# A helical minibinder against the ferric uptake regulation protein

A tyrosine projects from one helix of the ferric uptake regulation protein of Alphaproteobacteria, near a pair of leucines, several basic side chains and a glycine-rich loop. An 88-residue minibinder is modelled across this site. All structures, and all gains, losses and ties described here, come from computation rather than measurement.

The target sequence is MTKQQNQKPDYEKMLRKAGVRITRPRRAIVEILTHCEDHPDALEIFRRAAEVDSSISLSTVYRTMKVLEGLGAIHRHAFEGGPSRFEQAGGEHHDHLIDLDTGDVIEFKSDRIEHLQNEIAEALGYDIVHHRLELYGRKRKAS

The starting binder is DEEEEEIEEFEEEIRREMEDLKERLRRQREEGDYEELDRIFDRAMREAFENFERAASGYGPPTARRFRVRFLKVLEEHLDALLEILDQ

Structure prediction before any mutation:
């Protein structure tokens, strides 16, 4: 099973621990973000929410996303040249390559890059706590 | 670029609408009818989405994407302030 459904964070539990009531509209938003494997922008999240429950208010969507982001349950990425994109937190660490022509977001991870980062930090007298790497590029021409 | 001028005009209009919305919400909050705050916000946001769709509808995908990016960036700039007014 490439993604284990039963091991994902229980976002409803996280919301309850933060004092947020779990309403039917908020559950729908959580379901969208939990099953999201892409990096939707806010407009796409609104469209998916409205397909699930046409009575969902936009204020509820934004409030719920803001609370989830503040709890660390989702990540908001402010990539250059495009709108913010969202993904659930708690997966394996990865970095991002942004296609400058299409706005596509491609995940990658390189142990060699992380090793070099640690070597540089150690030489400067620091331990890395976290990092973020964004690459911006264009597809290579095949011919 | 004639399309960029149209996108800039659209952006200025959306910025003006978001500032006006903040003022309307603040006045409504002073009046104490908190249930109306969400309705004002939702109506204004739906109208903004309709304006975005109308503005972008005459263009192919690359230019429509430029409208979308500009629209969402303006919303992101104002969203924290708008939500704070709704919540206190």

Initially, the binder's second helix lies against target L43, F46, L58 and S59, while its third runs past target P83, S84 and the tyrosine, Y62. Each trial modifies the best design so far, which is kept unless the variant surpasses it.

## The polar edge at target S59 and R63

Following the replacements D38S and L83A, the target is predicted to be bound about as well as by the starting design. Binder D38 forms a salt bridge with target R63, which serine only grazes, and alanine gives up the contact of binder L83 with target Y62. Neither contact appears essential.

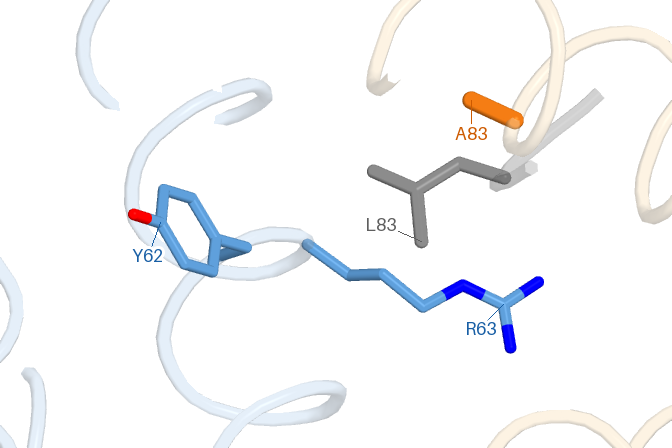
L83A near target Y62 and R63, with the old side chain gray, the new one orange and target residues blue. Dashes in these pictures mark polar contacts in a single prediction; the text follows the consensus of the predictions, so the two can differ.

The D42L variant is expected to bind far worse. Binder D42 rests against target S57 and hydrogen-bonds to the backbone of L58 and S59, whereas the leucine variant has no reliable placement on the target. Backbone amides at the start of a helix welcome a carboxylate, and leucine probably covers them without supplying a partner.

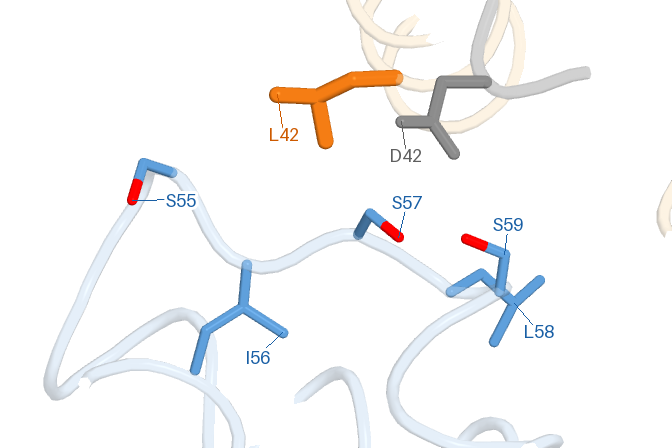
D42L beside target S57, L58 and S59.

The next trial combines L86I and D87S. Its predicted binding is judged equivalent. Isoleucine retains the contact with target R63 and adds a backbone hydrogen bond to it, while serine forfeits the salt bridge of binder D87 to the same arginine. These changes may offset each other, or may both matter little.

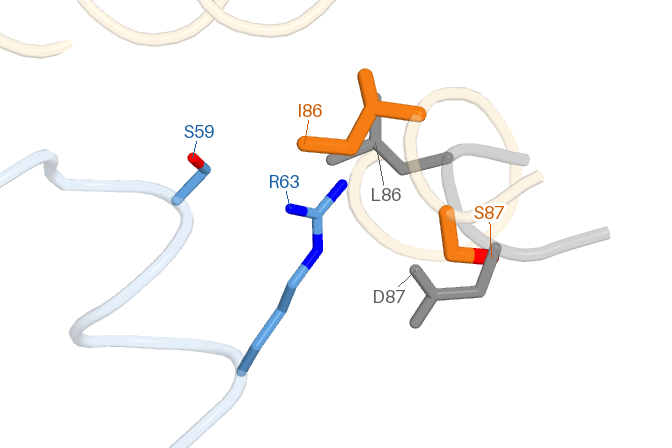
L86I and D87S with target S59 and R63.

With D42L and E76N in place, modelled binding is far worse, and the complex has no dependable arrangement. The original side chains hydrogen-bond to the target at L58 and S59 and at S84, respectively. Because D42L alone is so damaging, this trial says little about asparagine.

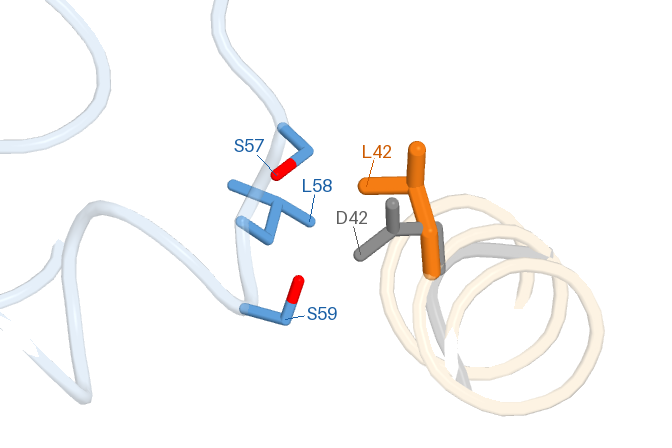
D42L, laid onto the earlier design's pose, by target S57, L58 and S59.

## The leucine patch and the loop at target S84

Following M45I and E76D, the target is predicted to be bound better, and this variant becomes the best design so far. Binder I45 touches target S59 as well as L58, which methionine already reached. The shorter D76 keeps hydrogen bonds to both the backbone and side chain of target S84. Elsewhere, binder D42 trades some of its earlier contacts for a salt bridge with target R63, and binder F71 meets target L58. The two less flexible side chains may allow a closer fit, but neither can be credited separately.

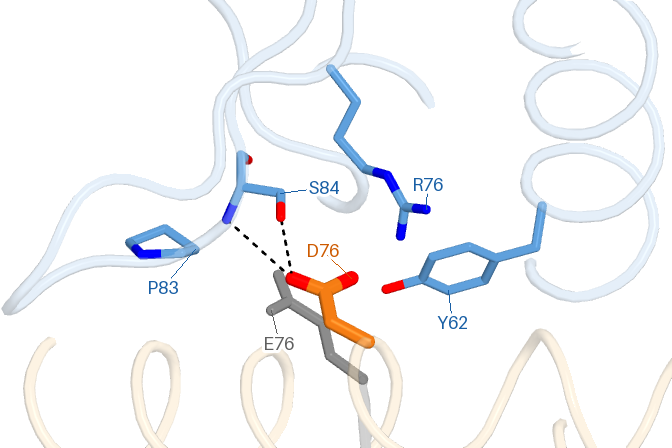
E76D among target Y62, R76, P83 and S84.

The variant carrying I45D and L72I is expected to bind far worse, with no trustworthy binding position. Binder I45 covers target L58 and S59, and binder L72 lies against target D41, L43 and P83. Burying a charge against leucine is the likelier cause, although the altered branching at position 72 may contribute.

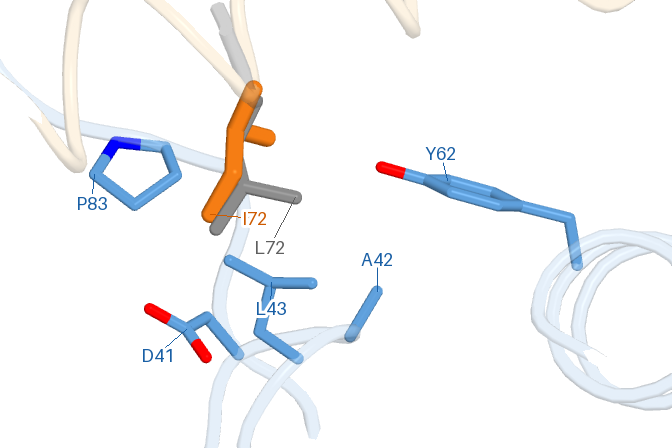
L72I with target D41, A42, L43, Y62 and P83.

F49G and F71S are compared, as a pair, with the best design so far. Their computed binding is far worse. Binder F49 spans target L43, F46 and L58, and binder F71 adjoins target L58; neither small replacement holds a lasting contact. The binder shifts, and its D42 loses the salt bridge to target R63. Removing both rings probably hollows out the hydrophobic centre, and glycine may also loosen the helix.

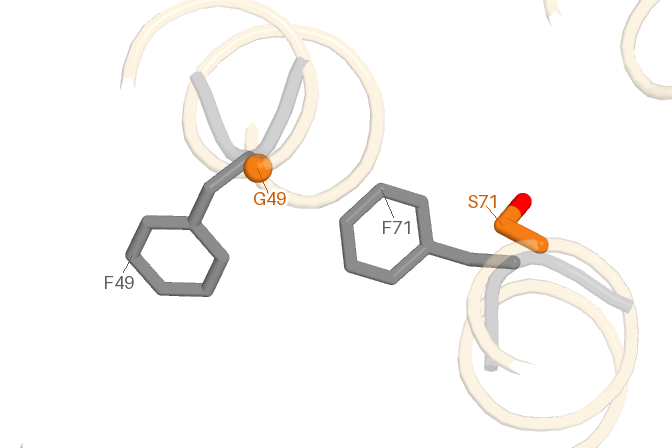
F49G and F71S, with the old binder laid onto the new pose and no target residue near enough to draw.

## Around target Y62

With L75V and L79V in place, predicted binding is about the same. Both valines touch target Y62, as the leucines do, suggesting that the ring accepts smaller aliphatic partners.

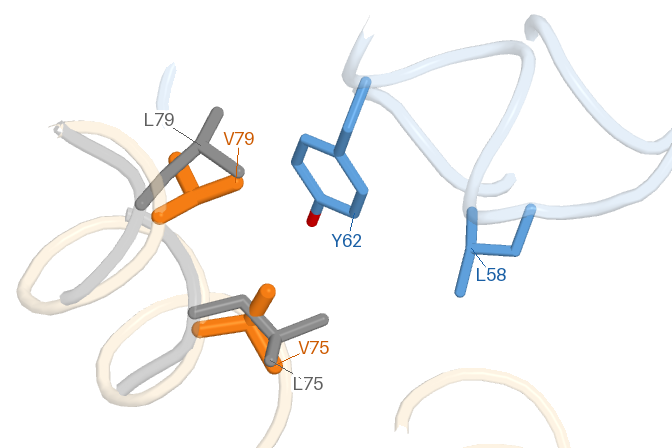
L75V and L79V near target L58 and Y62.

Following D42L and D76W, the target is expected to be bound far worse, and no convincing complex emerges. The replacements remove the carboxylate serving target S59 and R63 and the one serving target S84. Tryptophan may crowd the loop, but D42L again obscures its partner's effect.

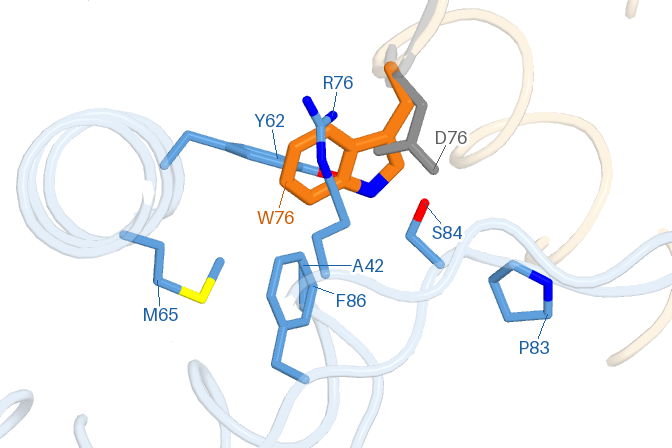
D76W, laid onto the earlier design's pose, among target Y62, R76, P83 and S84.

The L79I variant is predicted to bind better and becomes the best design so far. Leucine and isoleucine both rest on target Y62, so the contacts do not explain the gain. Isoleucine may simply match the ring more closely; valine, tried only alongside L75V, gave no such advantage.

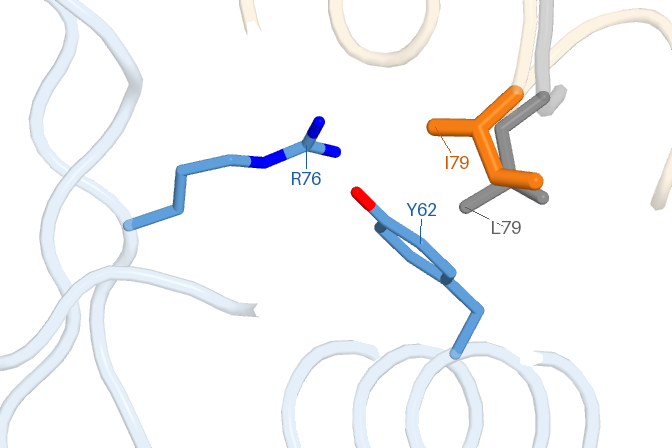
L79I beside target Y62 and R76.

A further trial joins K22V and L75M. Modelled binding is judged equivalent. Binder position 22, on the first helix, makes no persistent contact with either side chain, and methionine preserves the contact with target Y62. Position 75 thus seems to tolerate several nonpolar shapes.

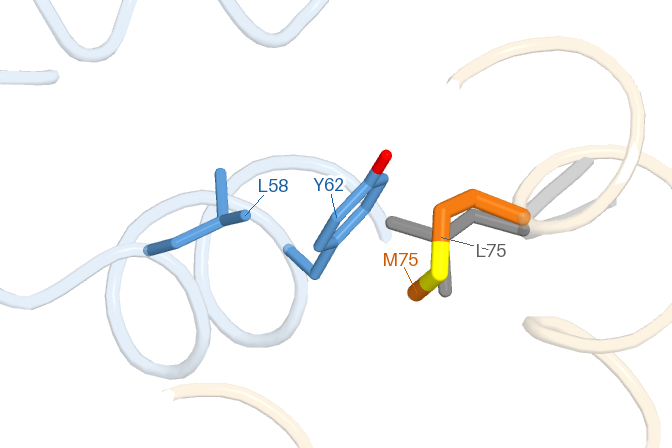
L75M with target L58 and Y62.

## Target L43 and the rim at K66

With F49L in place, the binder is expected to hold the target about equally well. Leucine loses target L43 but keeps F46 and L58, while binder V69 picks up target P83. A sizeable hydrophobic side chain apparently suffices here, without being aromatic.

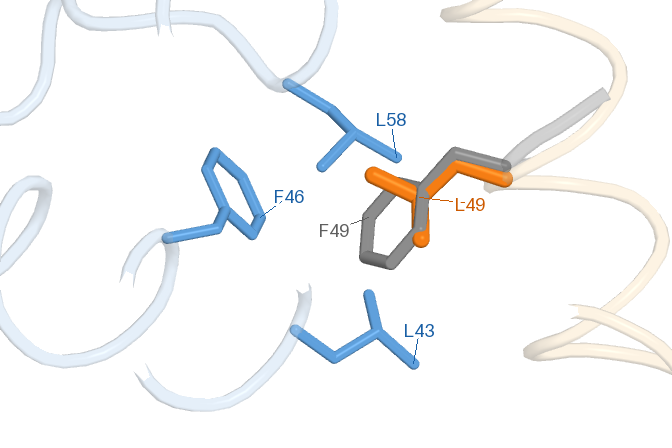
F49L against target L43, F46 and L58.

Following L82M, predicted binding is essentially unchanged. Neither side chain engages the target consistently. Binder V69 gains contact with target P83 and binder D38 ceases to lean on target R63, with no evident net effect.

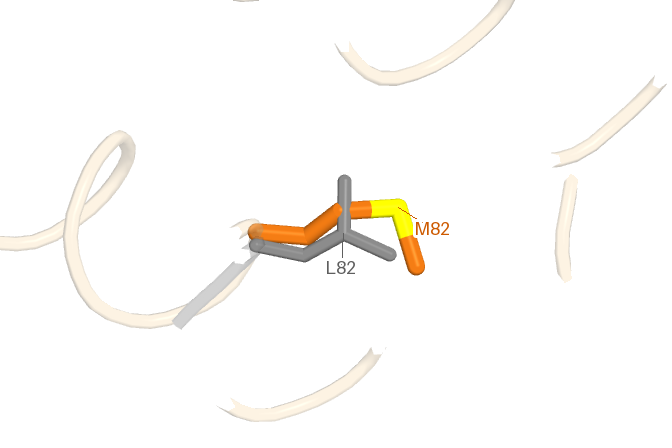
L82M, with no target residue near enough to draw.

The variant with F52L and L83W binds far worse in the prediction. Leucine fails to reach target L43, which binder F52 covers. Binder L83 by now lies against target R63 and K66, and tryptophan adds Y62 to these. The lost cover, crowding by the large indole, or both could be responsible.

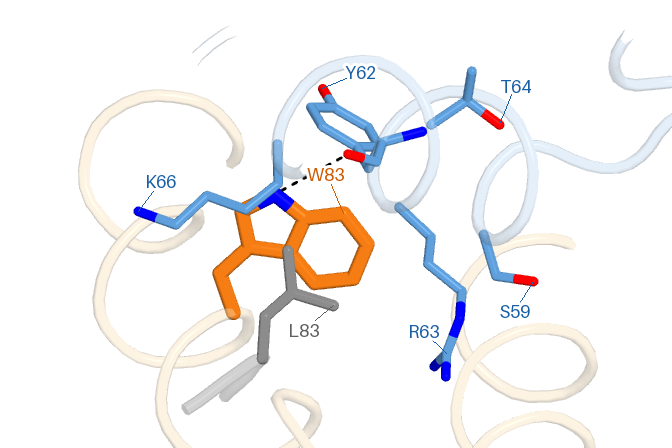
L83W among target Y62, R63 and K66.

E84D is set against the best design so far. Its computed binding is about equal. Aspartate forms a salt bridge with target K66 where glutamate has no stable contact, while binder D38 packs less against target R63. An exposed ion pair competes with water and probably adds little.

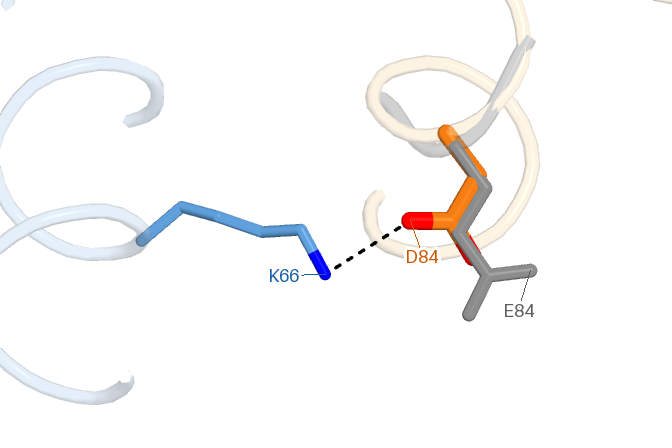
E84D near target K66.

## The target loop and the binder's first helix

With D76N in place, predicted binding is far worse. Aspartate hydrogen-bonds to the backbone and side chain of target S84, whereas asparagine merely touches target P83. The binder shifts, and its D42 loses the salt bridge to target R63. Since the two side chains are similar in size and glutamate also makes these hydrogen bonds, the carboxylate appears to be what holds the loop.

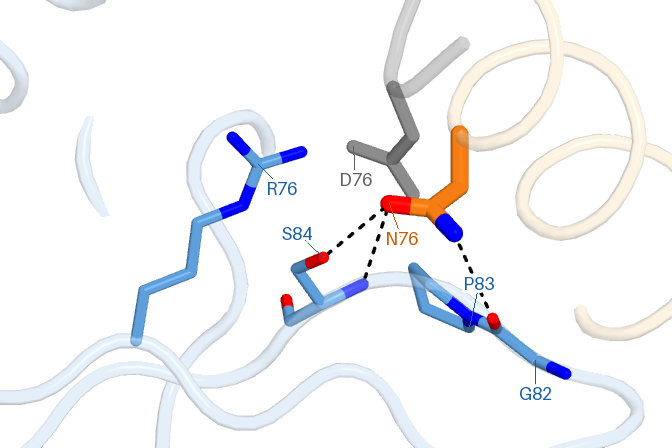
D76N with target R76, G82, P83 and S84.

Following E3D, the target is expected to be bound about as well as before. Both acids sit on the binder's first helix without a lasting target contact, so little change is unsurprising.

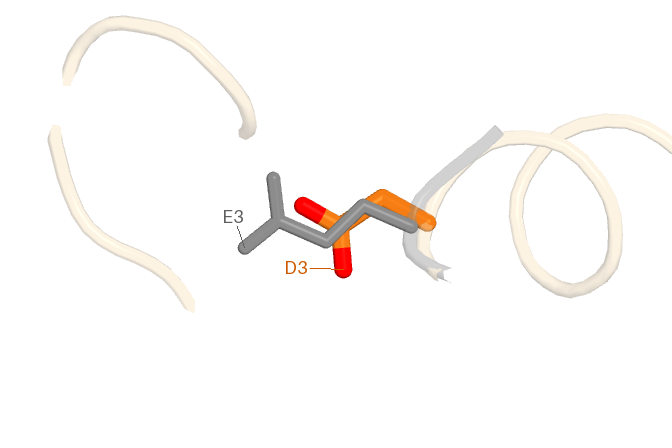
E3D, with no target residue near enough to draw.

## What the target asks of a binder

The best design overall carries M45I, E76D and L79I. It is predicted to bind far better than the starting design, with a confidently modelled interface.

Its sequence is DEEEEEIEEFEEEIRREMEDLKERLRRQREEGDYEELDRIFDRAIREAFENFERAASGYGPPTARRFRVRFLKVLDEHIDALLEILDQ

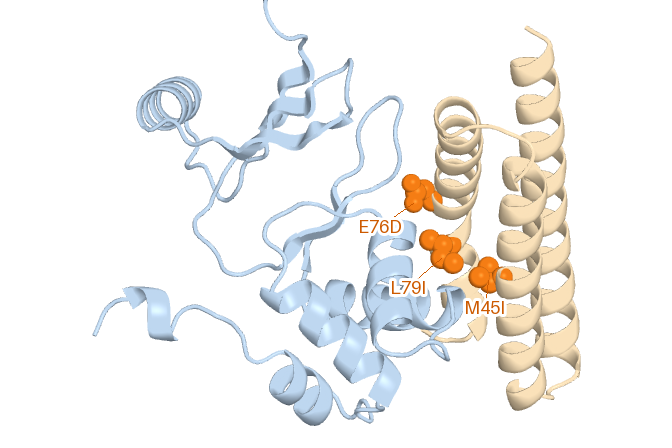
The final complex, with the target pale blue, the binder pale orange and side chains that differ from the start as orange spheres.

The predictions favor a hydrophobic centre held by two carboxylates. Binder D42 engages target S59 and R63, and binder D76 engages target S84. Leucine at the first position and asparagine at the second each bring a large predicted loss on their own.

Between them, target L43, F46 and L58 call for substantial nonpolar side chains, supplied by binder I45, F49, F52, F71 and L72, with leucine an acceptable alternative at 49. Target Y62 suits aliphatic partners, preferably isoleucine at binder position 79, with more latitude at 75.

On the less direct evidence of paired replacements, the predictions argue against a charge at binder position 45, very small side chains at 49 and 71, and a smaller residue at 52 combined with a bulky one at 83. Salt bridges at the rim, from binder positions 38, 84 and 87, appear to be optional.